Client: The target is a bacterial HEPN AbiU2-like domain-containing protein: MAYQDNLIRIIKDSNYWPSFERPDFLIELNVLADDALSKNTIEGYLAALLIYHQICEEMVRLLLDDAHFFIQLSVFPSEITFPKKNKAMFGQVLDELKSTVSFDGKDDFVKKCDEINALRIEIVHKLTRQSTLESIKLQLEKIQILFNEIYQLFDVAHDTWRVAFKDLRKDIDWDEYLTEK

The starting minibinder is: MSEKTELELKATILSRLIRNAQYIIRQARENGSSEEYIRNAEKFERILKRVYRKTMRELRKLQ

In silico complex, binder last:
Amino acid sequence: MAYQDNLIRIIKDSNYWPSFERPDFLIELNVLADDALSKNTIEGYLAALLIYHQICEEMVRLLLDDAHFFIQLSVFPSEITFPKKNKAMFGQVLDELKSTVSFDGKDDFVKKCDEINALRIEIVHKLTRQSTLESIKLQLEKIQILFNEIYQLFDVAHDTWRVAFKDLRKDIDWDEYLTEK
Amino acid sequence: MSEKTELELKATILSRLIRNAQYIIRQARENGSSEEYIRNAEKFERILKRVYRKTMRELRKLQ
């Protein structure tokens, strides 16, 4: 009873619908990572890796939010809820995405996200065990290309659902739905 | 993304939701679900079809 009257209330409140816009702060972080990388220093490469990794994690969370809401709409009038796991690690969030929904480019998106996550783990956890500073640069030499490929795959997937969700929210009078006999 | 492409994507997603709602209605009737549950599913299908028809009208204006 405590959470089971939720879906109609969630549908009525536009604040709970998936966003059509990317957060402006992620755009700012992307520029910061690109700038850090352009300095061609070890600390610049490390900063770019960490920032790109965090942006990728947020991309995965955004796709999950879209998928969860689509599932909730697909089973209506039955109700389903998805717990928010704010403390889940990147790998756990990515695993949930893999098991939740299929979309064009998913396999490539997941593979590339696994690659950036593996780079972050290898370099962060073994930073003092790297043989030279140049070995770090070599491992990260294509990090911007990898991130841009992930971003492009995300953008296509995210746009597909955002278009439908935005207009569906505006086109349905949910108060009329609830009172109609 | 062009206006035409947006409308085509919207129509595709709406079509999938409508098909799923129709499946839910059939299963609910076969399984003896409550009349309230079936009514809610039928209302949802009807609203989705209304939005779908509006989307298709807008799409035809671009052709």
């Amino acid at each position: 009873m405590a959470y089971q009257d939720n879906l109609i209330r969630i549908i009525k409140d536009s604040n709970y619908w998936p966003s059509f816009e990317r957060p402006d702060f992620l755009i700012e972080l992307n520029v910061l990572a690109d700038d850090a990388l352009s300095k061609n220093t070890i600390e610049g490469y490390l900063a770019a890796l960490l920032i790109y990794h965090q942006i990728c994690e947020e991309m995965v969370r955004l796709l999950l939010d879209d998928a969860h809401f689509f599932i909730q709409l697909s089973v209506f009038p039955s109700e389903i809820t998805f717990p928010k796991k704010n403390k889940a690690m990147f790998g756990q969030v990515l695993d949930e995405l893999k098991s939740t929904v299929s979309f064009d480019g998913k396999d490539d998106f997941v593979k590339k996200c696994d690659e950036i996550n593996a780079l972050r783990i290898e370099i962060v956890h073994k930073l003092t065990r790297q043989s030279t500073l140049e070995s770090i640069k070599l491992q990260l030499e294509k990090i911007q290309i990898l991130f841009n490929e992930i971003y492009q795959l995300f953008d296509v997937a995210h746009d597909t659902w955002r278009v439908a969700f935005k207009d569906l929210r505006k086109d349905i009078d949910w108060d009329e739905y609830l009172t109609e006999k | 993304m062009s206006e035409k492409t947006e409308l085509e994507l919207k129509a595709t997603i709406l079509s999938r939701l409508i098909r799923n709602a129709q499946y839910i209605i059939r299963q609910a009737r076969e399984n003896g679900s409550s009349e309230e549950y079936i009514r809610n599913a039928e209302k949802f299908e009807r609203i989705l079809k209304r939005v779908y028809r509006k989307t298709m009208r807008e799409l035809r204006k671009l052709q």

Consultant: Every structure and effect here is predicted, and nothing is measured.

Client: Could you check whether swapping binder Ile24 to Val gives the target a stronger partner?

Consultant: No, a weaker one is predicted. Neither version settles into a reliable pose, so contacts cannot explain it. The start remains our baseline, the best design so far.

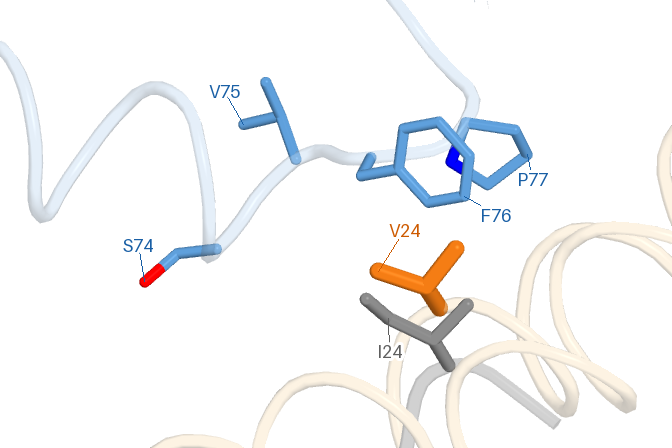
Binder Ile24 to Val, with the old side chain gray, the new one orange and target Ser74, Val75, Phe76 and Pro77 blue. The close-ups each come from a single predicted structure, whose polar contacts are dashed; the discussion ignores those that don't recur across predictions.

Client: Is Asn20 to Tyr tolerated without loss of affinity?

Consultant: No, predicted affinity is lost. Again, neither binder is placed reliably enough to say why.

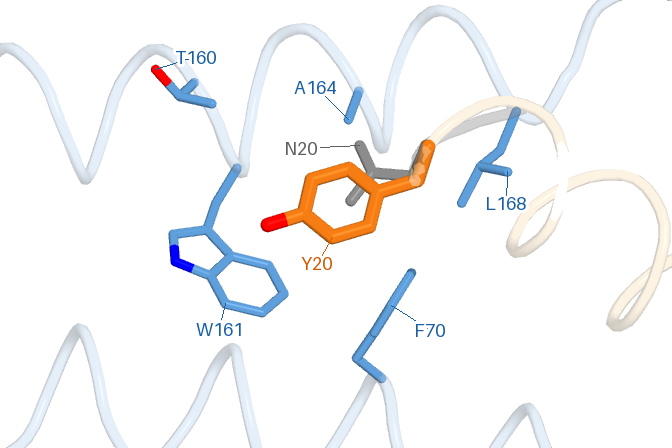
Asn20 to Tyr, with the old binder overlaid on the new pose, near target Phe70 and Trp161.

Client: Do Leu9 to Arg, Ile13 to Val and Lys43 to Ile together favour binding or disfavour it?

Consultant: They greatly favour it in the prediction, and this mutant becomes the baseline. A credible pose emerges: binder Arg9 rests on target Thr160, Val13 nestles against target Phe70, Trp161 and Ala164, and Ile43 meets target Tyr177 and Glu180. This mutant alone cannot apportion the credit.

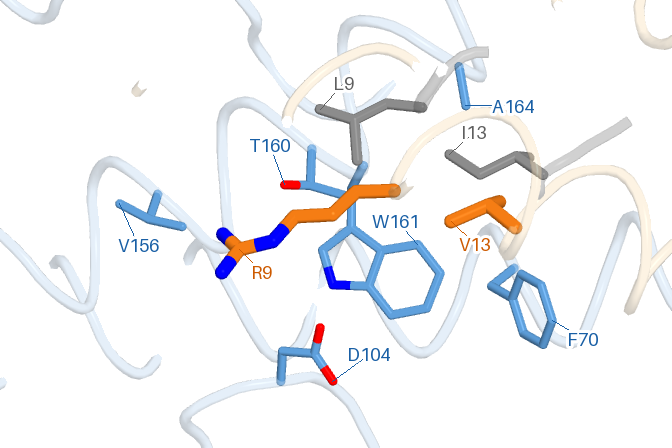
Ile13 to Val and Leu9 to Arg, with target Phe70, Thr160, Trp161 and Ala164.

Client: Does Arg16 to Val make a stronger partner than this baseline?

Consultant: No, the modelled partner is weaker. Arginine lies against target Phe70 and hydrogen-bonds to the backbone of target Ser102. Valine keeps only the ring contact, and binder Val13 loses target Trp161, so the surrounding patch may loosen.

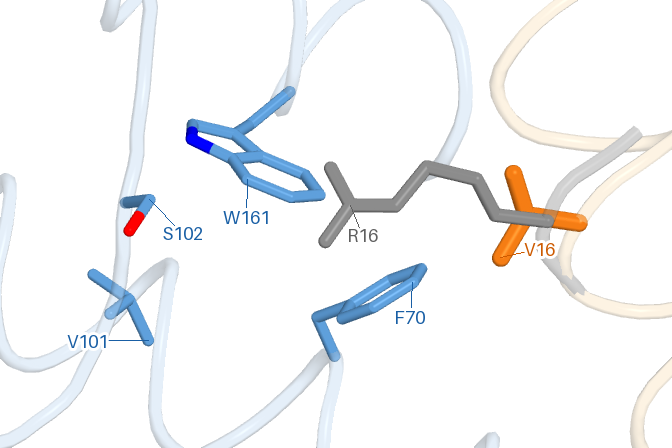
Arg16 to Val, with target Phe70, Ser102 and Trp161.

Client: Is Arg16 to Leu tolerated?

Consultant: No, computed affinity falls sharply. Leucine cannot hydrogen-bond to target Ser102 and only grazes Phe70. Binder Val13 again loses target Trp161, and a new salt bridge from binder Lys10 to target Asp171 apparently cannot compensate.

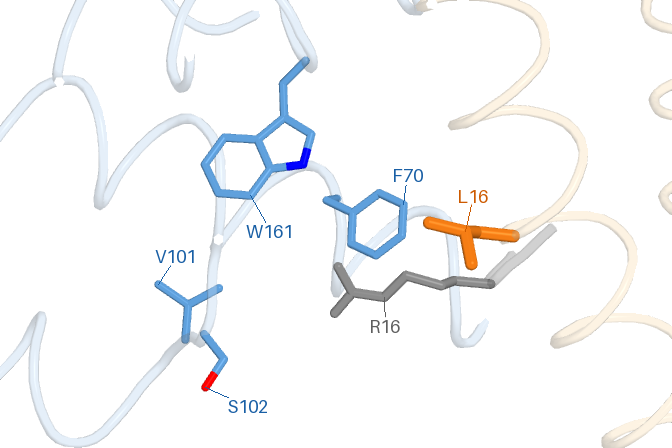
Arg16 to Leu, with target Phe70, Ser102 and Trp161.

Client: Does Val51 to Glu favour binding or disfavour it?

Consultant: It strongly disfavours predicted binding. Valine sits against target Asp167, Leu168 and Asp171. Glutamate brings a negative charge close to Asp171, and the two probably repel.

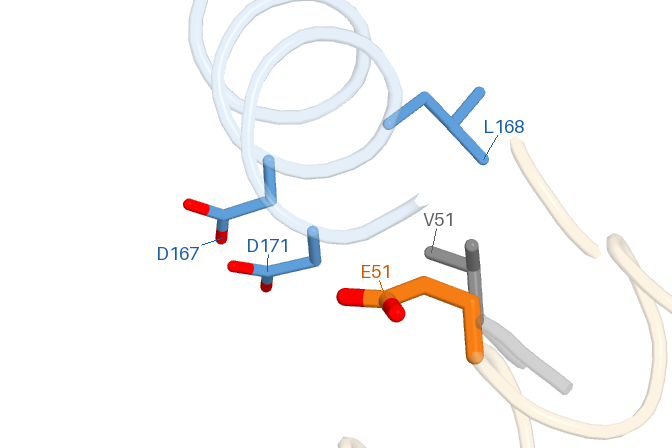
Val51 to Glu, with target Asp167, Leu168 and Asp171.

Client: Would Leu17 to Tyr, Ile43 to Val and Arg50 to Tyr give a stronger partner?

Consultant: No, a weaker one is expected. The pose shifts. Binder Tyr17 trades leucine's packing against target Phe70 for a hydrogen bond to its backbone, and position 43 moves from target Tyr177 and Glu180 to Tyr3, Gln4 and Leu7. Binder position 50 hydrogen-bonds to target Asp173 and Glu176 instead of Asp171. No single swap can be blamed.

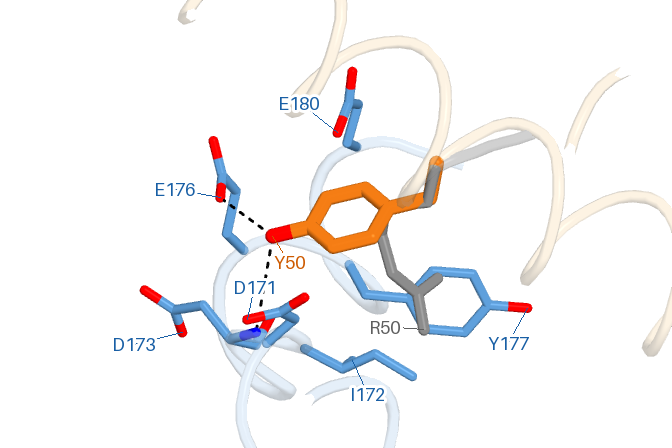
Arg50 to Tyr, with the old binder overlaid on the new pose, near target Asp171, Asp173 and Glu176.

Client: Are Arg16 to Glu, Glu36 to Ala and Ile47 to Phe tolerated together?

Consultant: Yes, with predicted affinity about unchanged, so the baseline stays. Binder Glu16 keeps target Phe70 but loses Ser102, and binder Ala36 gives up only faint contacts. Binder Phe47 reaches beyond target Ile172 to Leu168, Asp171 and Trp174. Gains and losses may cancel.

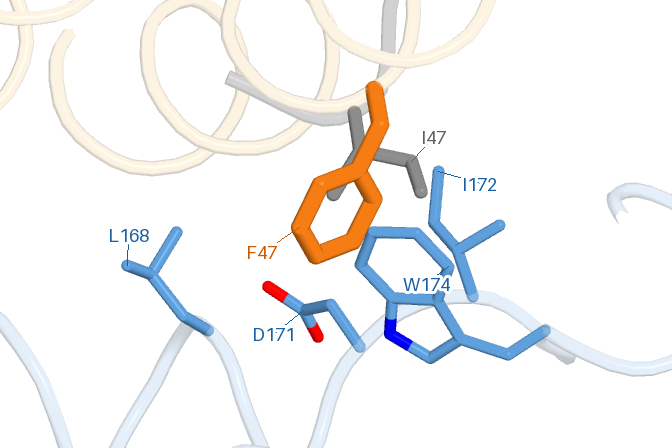
Ile47 to Phe, with target Leu168, Asp171, Ile172 and Trp174.

Client: On the present baseline, does Ile24 to Val favour binding or disfavour it?

Consultant: It favours modelled binding and is carried forward. Isoleucine leans on target Val75, whereas the smaller valine just brushes Ser74 through Pro77. The contacts don't explain the gain, but the same swap can evidently fare differently in another background.

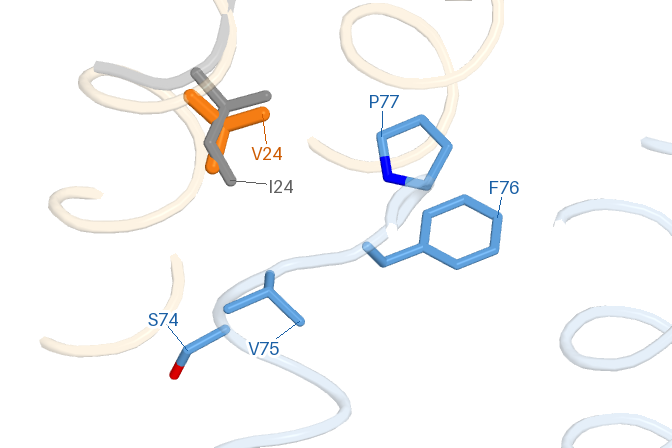
Ile24 to Val, with target Ser74, Val75, Phe76 and Pro77.

Client: Could you check whether Arg9 to Glu makes a stronger partner?

Consultant: No, a far weaker one is predicted. Arginine touches target Thr160, while this mutant has no dependable pose. Reversing the charge may suit this surface poorly.

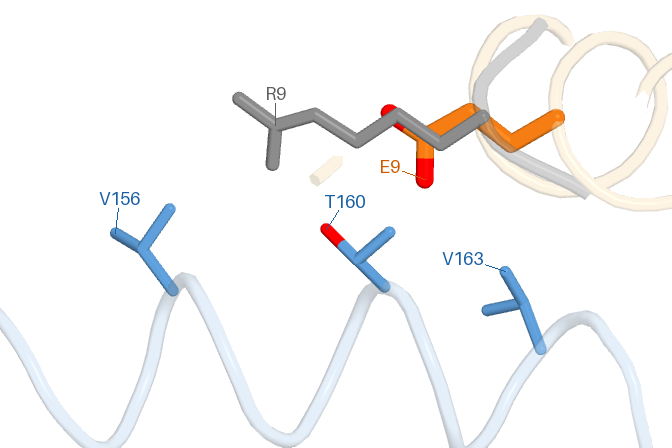
Arg9 to Glu, with target Val156, Thr160 and Val163.

Client: Is Val51 to Thr tolerated without loss of affinity?

Consultant: Yes, computed affinity even improves, making this the baseline. Valine merely touches target Asp171, whereas threonine hydrogen-bonds to it and rests against Asp167. A similarly sized, uncharged side chain with a hydroxyl plausibly suits this acidic spot. Binder Arg46 also moves its salt bridge from target Glu180 to Asp175.

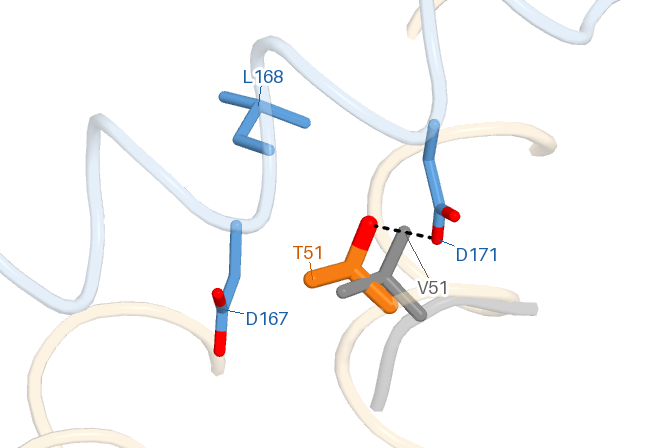
Val51 to Thr, with target Asp167, Leu168 and Asp171.

Client: Do Lys10 to Trp, Tyr37 to Leu and Ile43 to Phe favour binding or disfavour it?

Consultant: They heavily disfavour it in the prediction, leaving no trustworthy pose. In the baseline, Lys10 forms a salt bridge with target Asp167, Tyr37 hydrogen-bonds to target Ser78, and Ile43 meets target Tyr177. The swaps remove that charge and hydroxyl and add bulk at 43, any of which could matter.

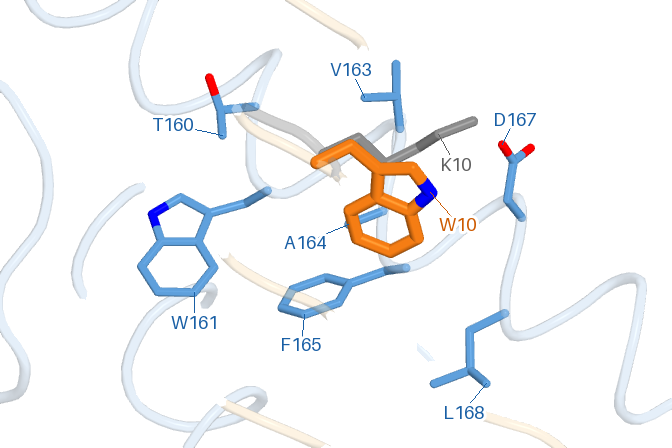
Lys10 to Trp, with the mutant overlaid on the earlier pose, near target Val163, Ala164 and Asp167.

Client: Does Lys4 to Glu give the target a stronger partner?

Consultant: No, a roughly equivalent one is expected, so Lys4 stays. Neither side chain keeps steady contact with the target, which probably explains the indifference.

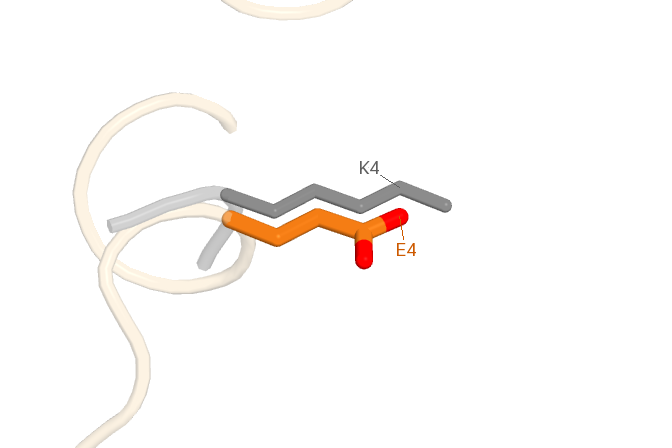
Lys4 to Glu, with no target residue near enough to draw.

Client: Is Phe44 to Leu tolerated?

Consultant: No, modelled affinity drops. Phenylalanine sits among target Leu73, Phe76 and Leu168. Leucine meets target Phe76, Pro77 and Tyr177 in a different pose, suggesting that the larger ring helps seat the binder.

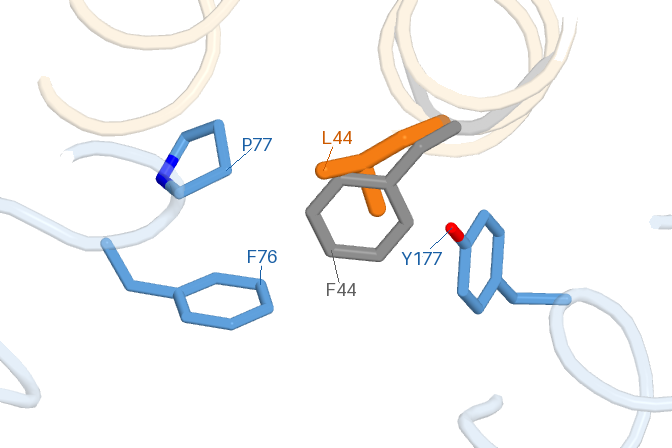
Phe44 to Leu, with the old binder overlaid on the new pose, near target Phe76, Pro77 and Tyr177.

Client: Does Arg9 to Leu favour binding or disfavour it?

Consultant: It greatly disfavours predicted binding. Arginine lies along target Val156 and Thr160, and restoring leucine leaves no reliable pose. This isolates Arg9 as important within the earlier triple swap. Its length or positive charge may matter, though it shows no salt bridge.

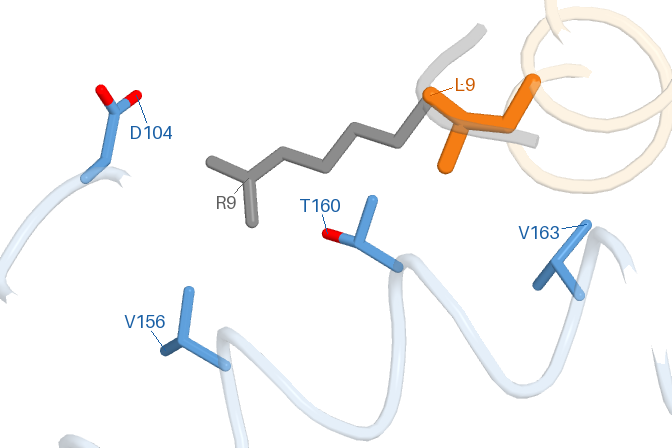
Arg9 to Leu, with target Asp104, Val156, Thr160 and Val163.

Client: Would Leu17 to Glu make a stronger partner?

Consultant: No, the computed partner is much weaker. Leucine presses against target Phe70 and Leu73, while glutamate only skims Leu168 in an altered pose. Burying a charge in that hydrophobic patch is probably too costly.

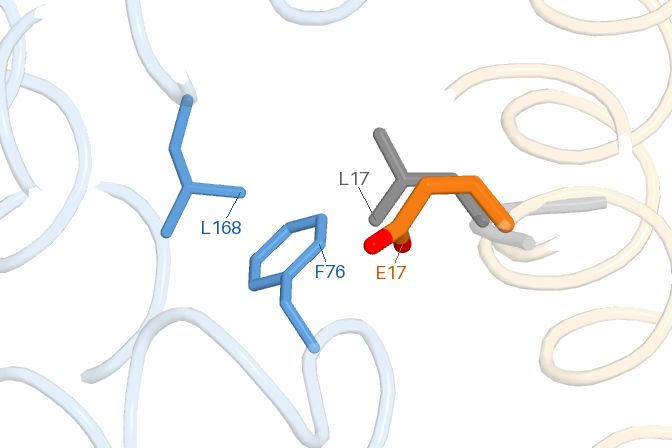
Leu17 to Glu, with the old binder overlaid on the new pose, near target Phe76 and Leu168.

Client: Is Asn20 to Leu tolerated without loss of affinity?

Consultant: No, predicted affinity falls steeply. Asparagine hydrogen-bonds to target Ser74. Leucine touches Ser74 and Phe70 but cannot form that bond, which may be the main cost. Binder Arg46 also loses its salt bridge to target Asp175.

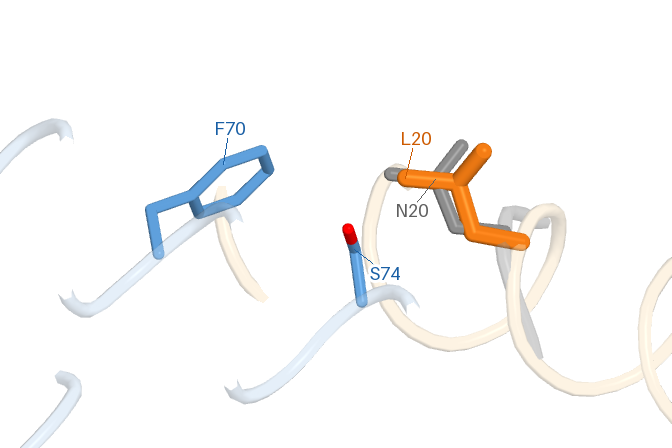
Asn20 to Leu, with target Phe70 and Ser74.

Client: Which design is best overall?

Consultant: The one carrying Leu9 to Arg, Ile13 to Val, Ile24 to Val, Lys43 to Ile and Val51 to Thr, predicted to bind far better than the start: MSEKTELERKATVLSRLIRNAQYVIRQARENGSSEEYIRNAEIFERILKRTYRKTMRELRKLQ

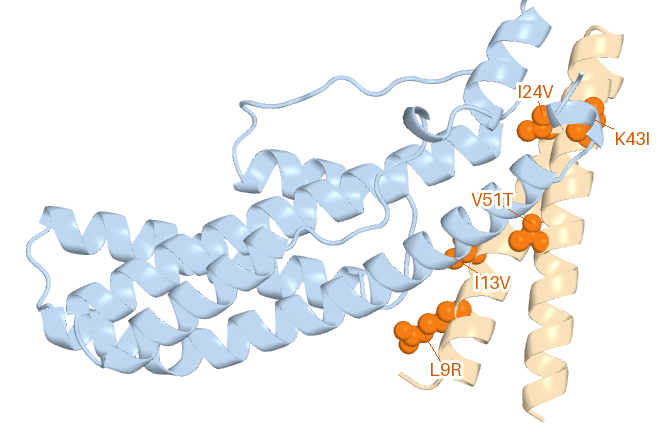
The final complex, with the target pale blue, the binder pale orange and side chains changed from the start as orange spheres.

Client: What does this target want from a binder?

Consultant: The predictions favour a hydrophobic centre, with binder Leu17 against target Phe70 and Leu73, and an aromatic Phe44 against target Leu73, Phe76 and Leu168. Binder Val13 and Ile43 add packing, though neither is tested alone.

Around that centre, they favour arginine at binder positions 9 and 16, Asn20 bonding to target Ser74, and a small hydroxyl side chain at 51 for target Asp171. Binder Lys10, Arg46, Arg50 and Lys54 offer positive charge to the target's acidic Asp167, Asp171 and Asp175. Valine at binder position 24 helps only in the improved background.

On the binder, they argue against glutamate at 9, 17 or 51, leucine at 9, 16, 20 or 44, and valine at 16.